# Nanobody design against a Trichomonas vaginalis ubiquitin-conjugating enzyme

An arginine sits at the center of this site, on a surface loop that offers a binder both backbone hydrogen bonds and nonpolar side chains. Acidic residues and a helix bearing a methionine lie nearby. The target is a ubiquitin-conjugating enzyme family protein from Trichomonas vaginalis, and the binder is a 126-residue nanobody. All structures here are computed, as is every verdict on whether a mutation strengthens, weakens or preserves binding.

Target sequence: MNAKRIQMEFKSLNEKSPGRATAEFVEDNINNWNISFPGPAGTPYEGFRIKLHLTLPAKYPHQAPDVRFSPPIFHPNVDENGDICWGEDHYKASMHILDIVQIIIDMLKNPNIEKVRDMEAGKLYAENRPQFDKIVKQKLASTHSKL

Starting nanobody: EVQLLESGGGLVQAGDSLRLSCAASGRTRSINMVGWFRQAPGKEREFVAAILWRKPTTYYADSVKGRFTISRDNAKNTVYLQMNSLKPEDTAIYYCAAVRYVNLLKLFQEEEYEYWGQGTQVTVSS

Here is the predicted structure of the unmutated complex.
């Protein structure tokens, strides 16, 4: 564990603020981050504050962070528990948390139907975008803050 | 990492029933879908049935619809294939397979499945 690297990444994320994302430590624990950002423009997430919970493993950066939407969102690459397929199989220790956050923001704009976690969301996104958008907004209205 | 272990195969007569089990161990929370494939002598391995790990959704090959039922018991990390009205053409090695991330374009293609059991033999005599 490298506390110096973690503090530098925390500062860098908040300064560069990809997608206007900001981070806070949970209960002063540098290994537990709450990250929030506005839903990307042109998506059904627009107008809501989207939240991630990120946990750094003991072997970070040699093991990828655990990151999930908390609360969960309706999205093809996100399951009912908020767990995300963001491309962990391609993680490298040289990647920073801000890079992972950018990947997740990009995933909200461009779901990957070849790596689906939520089959209902994946099928709707591929086959019935108006219904997909409607369900996204309905679920966010009950669980997330409006901007 | 996920390990899969099939059981319940055997020799039965046409018209009989048999239940296969697929026990999953390891990082089972990462599983999204479990499927059964089979390979008859001299043939390519083919899709039989699949079930989502956390949803009731199931899929069946046309050749087994109405005769086979896939189910799961997530408390036991186990998927079952109930095979009724067995026919000699159901004779095959049956494989359990699992995937973490589903490719909607290739749902039933064996190359999309990441984890495989060693297989269990089912032989149906006439």
């Amino acid at each position: 564990m490298n506390a110096k690297r973690i503090q530098m990444e925390f500062k860098s994320l908040n300064e560069k603020s990809p997608g206007r994302a900001t981070a806070e430590f949970v209960e002063d624990n540098i290994n537990n981050w709450n990250i929030s950002f506005p839903g990307p423009a042109g998506t059904p997430y627009e107008g809501f504050r989207i939240k991630l919970h990120l946990t750094l493993p003991a072997k970070y950066p040699h093991q990828a962070p655990d990151v999930r939407f908390s609360p969960p969102i309706f999205h093809p690459n996100v399951d009912e528990n908020g767990d995300i397929c963001w491309g962990e199989d391609h993680y490298k220790a040289s990647m920073h948390i801000l890079d992972i956050v950018q990947i997740i923001i990009d995933m909200l704009k461009n779901p990957n139907i070849e790596k689906v976690r939520d089959m209902e969301a994946g099928k709707l996104y591929a086959e019935n975008r108006p219904q997909f958008d409607k369900i996204v907004k309905q679920k966010l209205a009950s669980t997330h803050s409006k901007l | 990492e996920v390990q899969l272990l099939e059981s319940g195969g055997g020799l039965v007569q046409a018209g009989d029933s048999l239940r296969l089990s697929c026990a999953a161990s390891g990082r089972t929370r990462s599983i999204n879908m479990v499927g059964w494939f089979r390979q008859a002598p001299g043939k390519e391995r083919e899709f039989v049935a699949a079930i989502l790990w956390r949803k009731p959704t199931t899929y069946y090959a046309d050749s087994v619809k109405g005769r086979f039922t896939i189910s799961r018991d997530n408390a036991k990390n186990t998927v079952y294939l109930q095979m009724n009205s067995l026919k000699p053409e159901d004779t095959a090695i049956y494989y359990c397979a699992a995937v973490r991330y589903v490719n909607l374009l290739k749902l039933f293609q064996e190359e999309e499945y990441e984890y495989w059991g060693q297989g269990t033999q089912v032989t149906v005599s006439s």

Numbering runs sequentially along each chain, without an antibody scheme. At the start, the binder's CDR3 follows the target loop from Ile113 to Arg117, CDR1 also meets Arg117, and CDR2 reaches the target's Glu80 and Met119. Each step mutates the best design so far, called the parent.

## 1. L105R

In simulations of the complex, the L105R variant binds about as favorably as the parent. The binder's Leu105, in CDR3, rests against target Ile113 and Glu114. Arginine keeps the Ile113 contact and forms a salt bridge with Glu114. An exposed charge pair must compete with water, which may explain why it brings no clear gain. The parent stays.

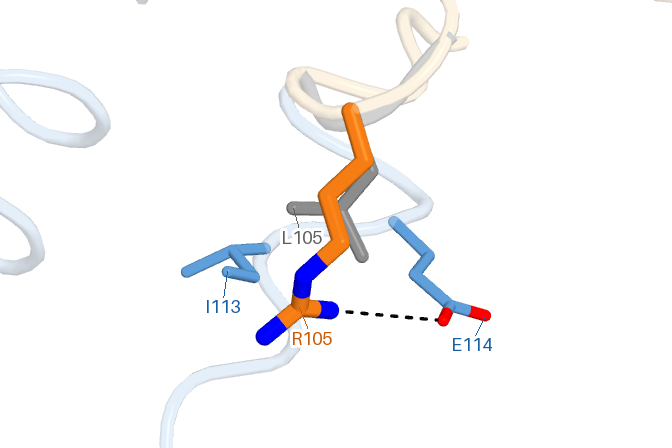
L105R beside target Ile113 and Glu114, with the old side chain gray, the new one orange and target residues blue. Throughout, dashed lines are the polar contacts of just the one model drawn; a bond that most other predictions lack is treated as absent in the text.

## 2. R100Y

R100Y leaves the binder's predicted hold on the target far looser. In the parent, Arg100 of CDR3 makes a salt bridge with target Asp89 and a backbone hydrogen bond to target Arg117. The variant cannot be placed reliably, so its contacts are unknown. Tyrosine cannot supply the charge pair, and its rigid ring may fit poorly here. The mutation is dropped.

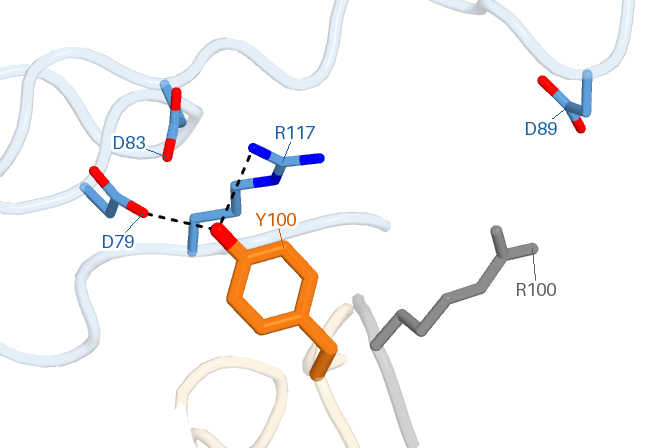
R100Y with target Asp79, Asp83, Asp89 and Arg117.

## 3. V99P

With V99P, predicted binding goes down sharply. The binder's Val99, early in CDR3, has no lasting contact with the target, yet the variant has no dependable bound structure. Proline restricts the backbone and removes an amide hydrogen, so it may distort the binding segment that follows. Val99 is kept.

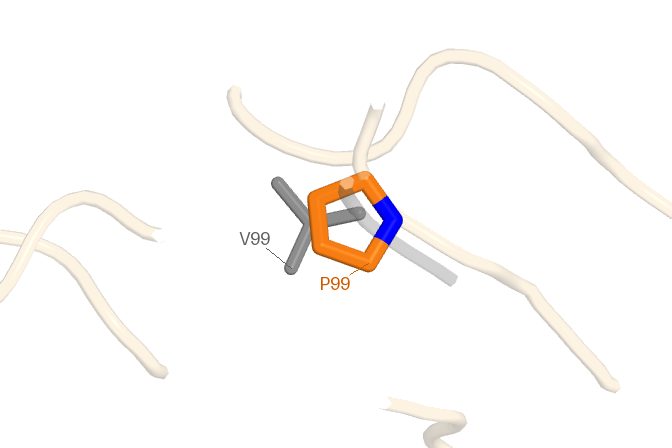
V99P, with no target residue close enough to be drawn.

## 4. R54T

With R54T, the modelled binder appears to bind just about as tightly. Arg54 in CDR2 lies against target Glu80 and forms a salt bridge with it, but also comes close to the like charge of target Arg117. Threonine only grazes Glu80. Losing an attraction and a repulsion together may roughly cancel out. The parent is unchanged.

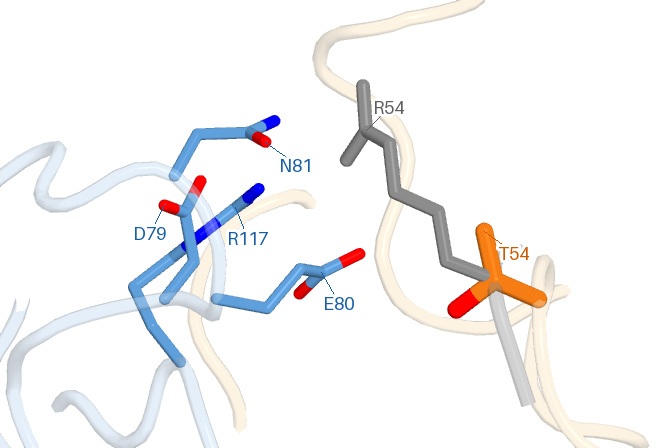
R54T with target Asp79, Glu80, Asn81 and Arg117.

## 5. Y101F, N103T and L104W

Given Y101F, N103T and L104W together, the model expects greatly diminished binding. In the parent's CDR3, Tyr101 contacts target Cys85, Lys115 and Arg117, and Asn103 contacts target Glu114. The binder's Leu104 nestles among the target's Ile113, Val116, Met119 and Gly122, with a backbone hydrogen bond to Ile113.

No trustworthy binding geometry emerges for the variant. Tryptophan may be too large for the leucine's space, but the three effects cannot be separated. None of the mutations is kept.

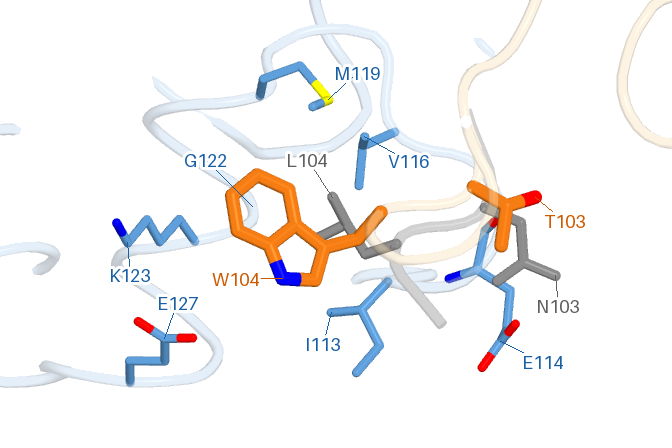
L104W and N103T with target Ile113, Glu114, Val116, Met119 and Gly122.

## 6. Y101K

For the binder carrying Y101K, predicted association is strongly disfavored relative to the parent. How the variant would sit is uncertain. The mutation replaces a neutral ring that touches target Cys85, Lys115 and Arg117 with a positive side chain. Two of those neighbors are positive themselves, so repulsion is a plausible cause. The parent stands.

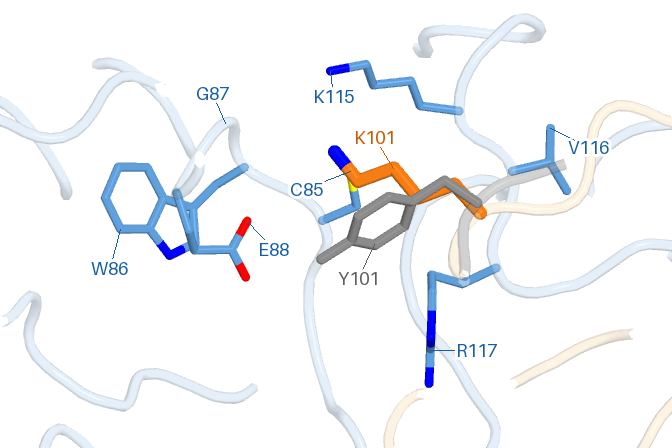
Y101K laid onto the parent's pose, with target Cys85, Lys115, Val116 and Arg117.

## 7. N32T, N103P and L104K

In simulations, the variant with N32T, N103P and L104K binds far less favorably than the parent. Asn32 in CDR1 normally hydrogen-bonds to the backbone of target Val116 and Arg117 and leans on Arg117. In CDR3, proline constrains the backbone beside target Glu114, while lysine puts a charge where Leu104 has largely nonpolar surroundings. Any of these could matter, and the modelled placement is too uncertain to tell. All three are discarded.

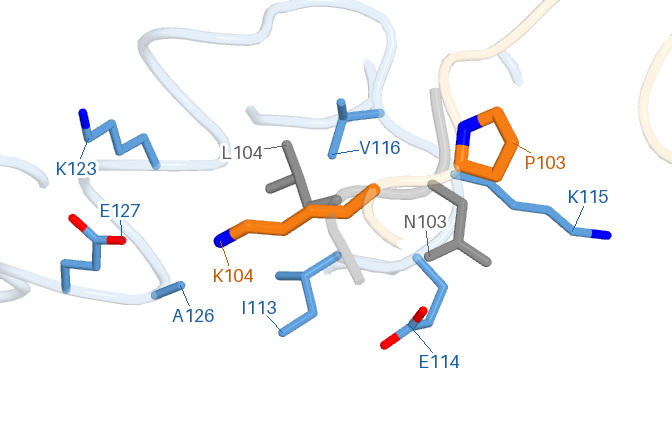
L104K and N103P with target Ile113, Glu114, Val116 and Lys123.

## 8. N32V

N32V leaves the predicted hold on the target tighter. Valine gives up the asparagine's hydrogen bonds to the backbone of target Val116 and Arg117 but still sits against Arg117. The binder's Tyr101 also loses its contact with that arginine.

The contact losses alone do not explain a gain. One possibility is that a nonpolar side chain suits the hydrocarbon part of Arg117 and is easier to strip of water than an amide. This variant becomes the parent.

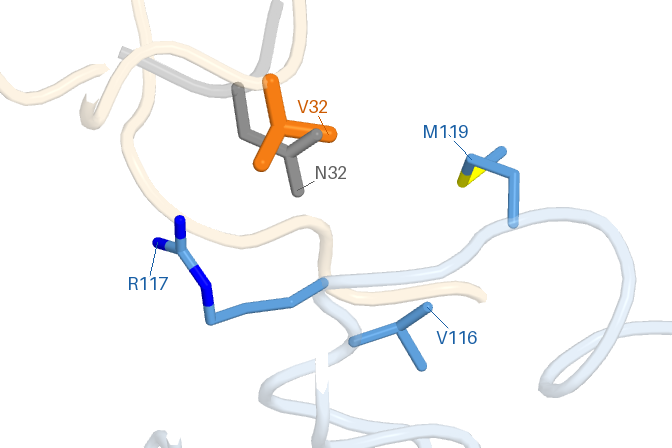
N32V with target Val116, Arg117 and Met119.

## 9. V32I

For V32I, predicted binding stays put. Isoleucine meets target Arg117 just as valine does. Elsewhere, the binder's Lys55 gains a salt bridge with target Asp118, and its Leu107 reaches target Met119. These additions bring no clear benefit, although the position evidently has room for another carbon. Val32 remains.

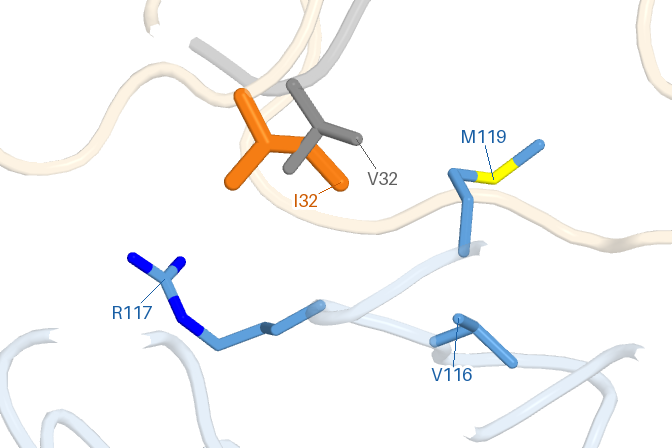
V32I with target Val116, Arg117 and Met119.

## 10. V102W

With V102W, the modelled binder appears to bind much less tightly. Val102 in CDR3 makes a backbone-to-backbone hydrogen bond with target Val116 and touches target Met119. Tryptophan keeps both and adds contact with Val116 and Arg117, but the binder's Leu52 loses touch with Met119. The large ring probably crowds a spot that valine already fills well. The mutation is not kept.

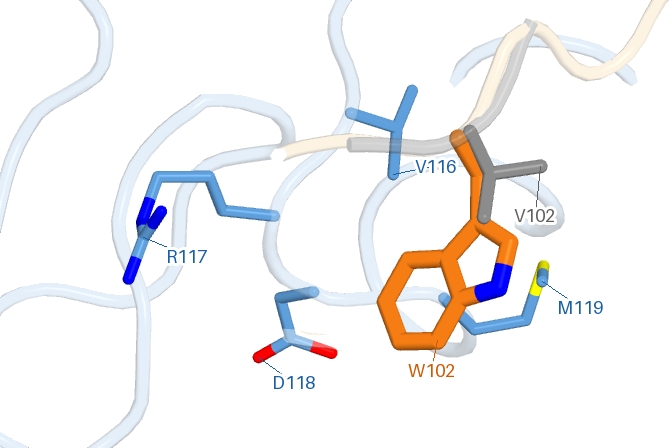
V102W with target Val116, Arg117, Asp118 and Met119.

## 11. V32L

Given V32L, the model expects essentially unaltered binding. Leucine contacts target Met119 instead of Arg117, and the interface readjusts. The binder's Tyr101 regains target Arg117, its Leu107 meets Met119, and its Asn103 forms a backbone hydrogen bond with target Glu114.

In exchange, the binder's Leu104 loses its backbone bond to target Ile113, Leu105 leaves target Glu114, and Arg54 no longer rests on target Glu80. Gains and losses seem to balance, and the parent keeps Val32.

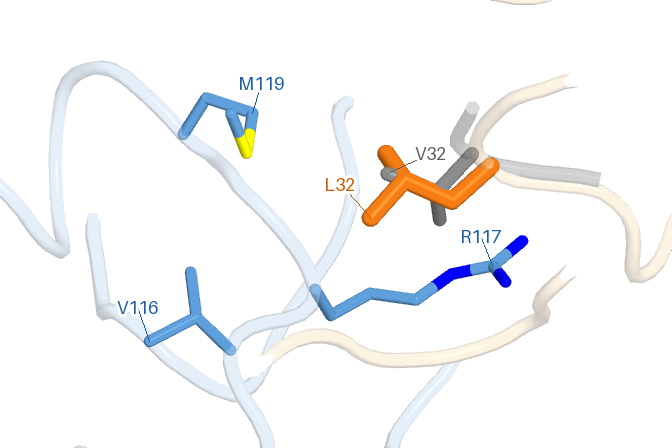
V32L with target Val116, Arg117 and Met119.

## 12. I31L, Y101S and L105R

For the binder carrying I31L, Y101S and L105R, predicted association is favored over the parent. Position 31 in CDR1 makes no steady target contact with either side chain. Ser101 keeps the tyrosine's contact with target Lys115 but loses Cys85. Arg105 again touches target Ile113 and pairs with target Glu114, and the binder's Leu107 picks up Met119.

L105R alone made little difference in an earlier background, and the other two are not tested singly, so the gain belongs to the set. It does suggest that position 101 can do without a ring. All three mutations are carried forward.

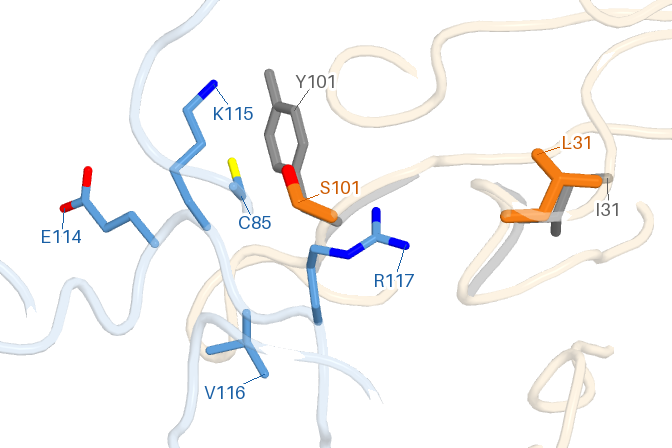
Y101S and I31L with target Cys85, Lys115, Val116 and Arg117.

## 13. R29N, K55Y and V102K

In simulations, the variant with R29N, K55Y and V102K binds far less favorably than the parent. Arg29 in CDR1 has a salt bridge with target Asp83, though it lies near the like-charged target Arg68; asparagine merely brushes target Asn81. Lys55 in CDR2 has no steady partner in this parent, whereas tyrosine hydrogen-bonds to target Asp118 and Glu120 and lies against the latter. Lys102 retains the backbone bond to target Val116 and the Met119 contact.

Elsewhere, the binder's Val32 gains target Met119 while Leu107 loses it. The binder also loses the backbone bond from Ser30 to target Arg117 and a salt bridge from Arg54 to target Asp79. A long, charged residue beside Met119 is a plausible liability, as are the missing salt bridges, but no cause is isolated. The set is dropped.

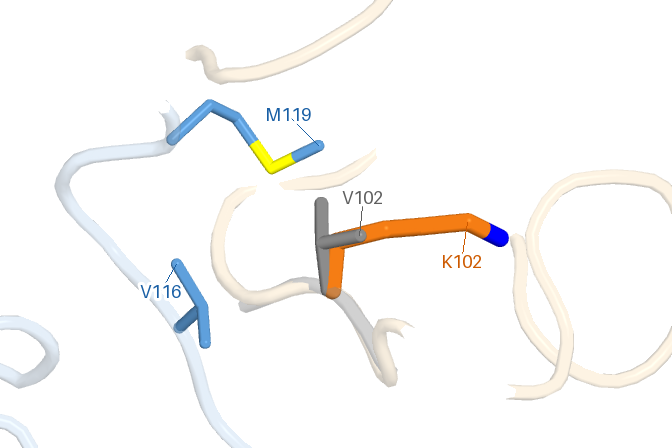
V102K with target Val116 and Met119.

## 14. R100S, S101T and N103S

R100S, S101T and N103S together leave the predicted hold looser. All three lie in CDR3. Ser100 preserves the backbone bond to target Arg117, Thr101 adds target Cys85 to the Lys115 contact, and Ser103 keeps contact with target Glu114 while adding a hydrogen bond.

These contacts do not explain the decline. Removing a positive charge near target Asp89 might contribute, although Arg100 shows no salt bridge in this parent's model. The parent is retained.

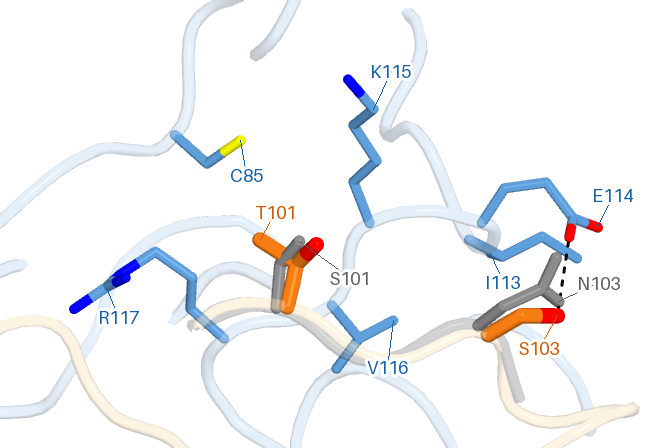
S101T and N103S with target Cys85, Glu114, Lys115 and Arg117.

## 15. Y113F

With Y113F, predicted binding goes up. The binder's position 113, late in CDR3, has no steady target contact before or after losing its hydroxyl. The binder's Arg105 settles against target Glu114, while Arg54 loses its salt bridge with target Asp79 and Leu107 leaves target Met119. The contacts offer no clear explanation, and the effect may be indirect, through the shape of CDR3. This variant becomes the parent.

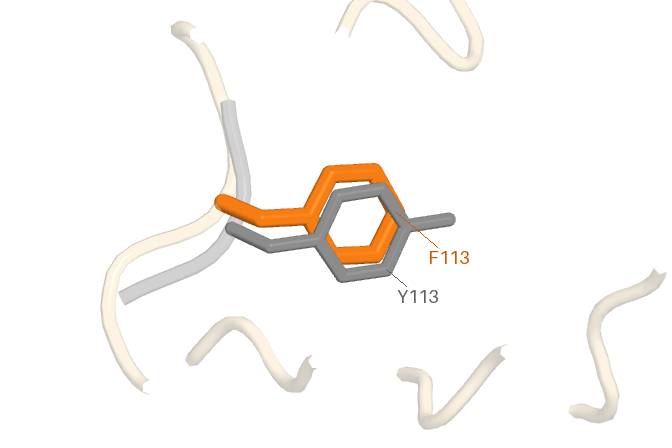
Y113F, with no target residue close enough to be drawn.

## 16. S30M

With S30M, the modelled binder appears to bind about as tightly. Position 30 in CDR1 keeps its backbone hydrogen bond to target Arg117, and methionine adds contact with target Asp83. A nonpolar side chain probably gains little from touching a carboxylate. Ser30 stays.

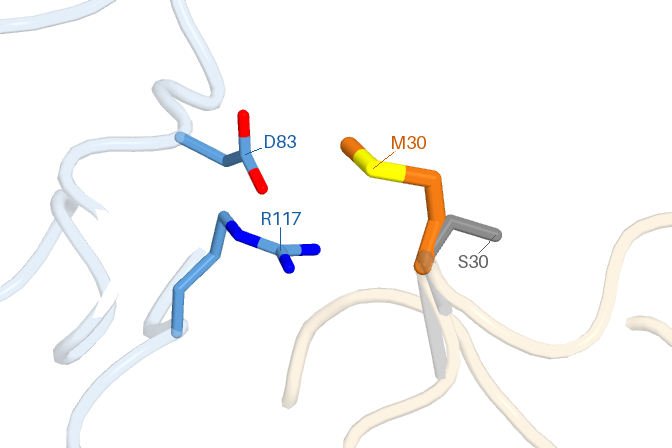
S30M with target Asp83 and Arg117.

## The resulting design

The best design comes from step 15 and carries I31L, N32V, Y101S, L105R and Y113F. It is predicted to bind far better than the starting nanobody, and its interface is modelled with confidence.

Final nanobody: EVQLLESGGGLVQAGDSLRLSCAASGRTRSLVMVGWFRQAPGKEREFVAAILWRKPTTYYADSVKGRFTISRDNAKNTVYLQMNSLKPEDTAIYYCAAVRSVNLRKLFQEEEFEYWGQGTQVTVSS

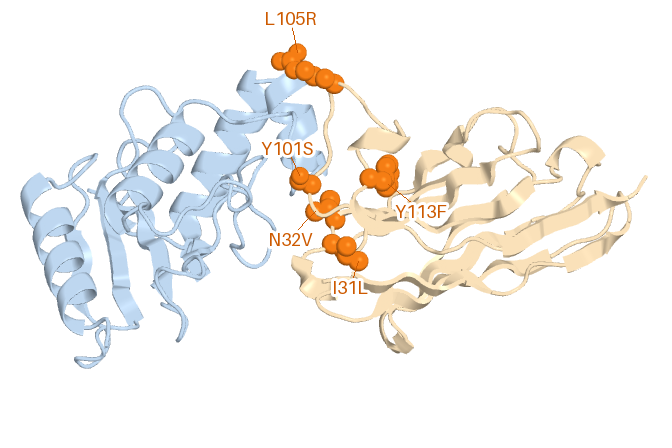
The final complex, with the target pale blue, the binder pale orange and side chains that differ from the start shown as orange spheres.

## What the target wants

The predictions favor a binder whose backbone follows the target's Ile113 to Arg117 loop. Binder positions 30 and 100 hydrogen-bond to Arg117, position 102 to Val116, and position 104 to Ile113. Aliphatic side chains complete this core: Val102 and Leu52 against target Met119, and Leu104 among target Ile113, Val116, Met119 and Gly122. At binder position 32, valine is preferred to asparagine, with isoleucine and leucine doing about as well.

Around the core, the best model pairs the binder's Arg29, Lys55, Arg100 and Arg105 with target Asp83, Asp118, Asp89 and Glu114, respectively, although adding a salt bridge does not reliably improve predicted binding. Small, neutral serine is accommodated at binder position 101, and phenylalanine is favored over tyrosine at binder position 113 despite making no steady contact.

The predictions argue against proline at binder position 99, tyrosine at 100, lysine at 101 and tryptophan at 102. Lysine at 102, and tryptophan or lysine at 104, are also suspect, though they appear only alongside other mutations.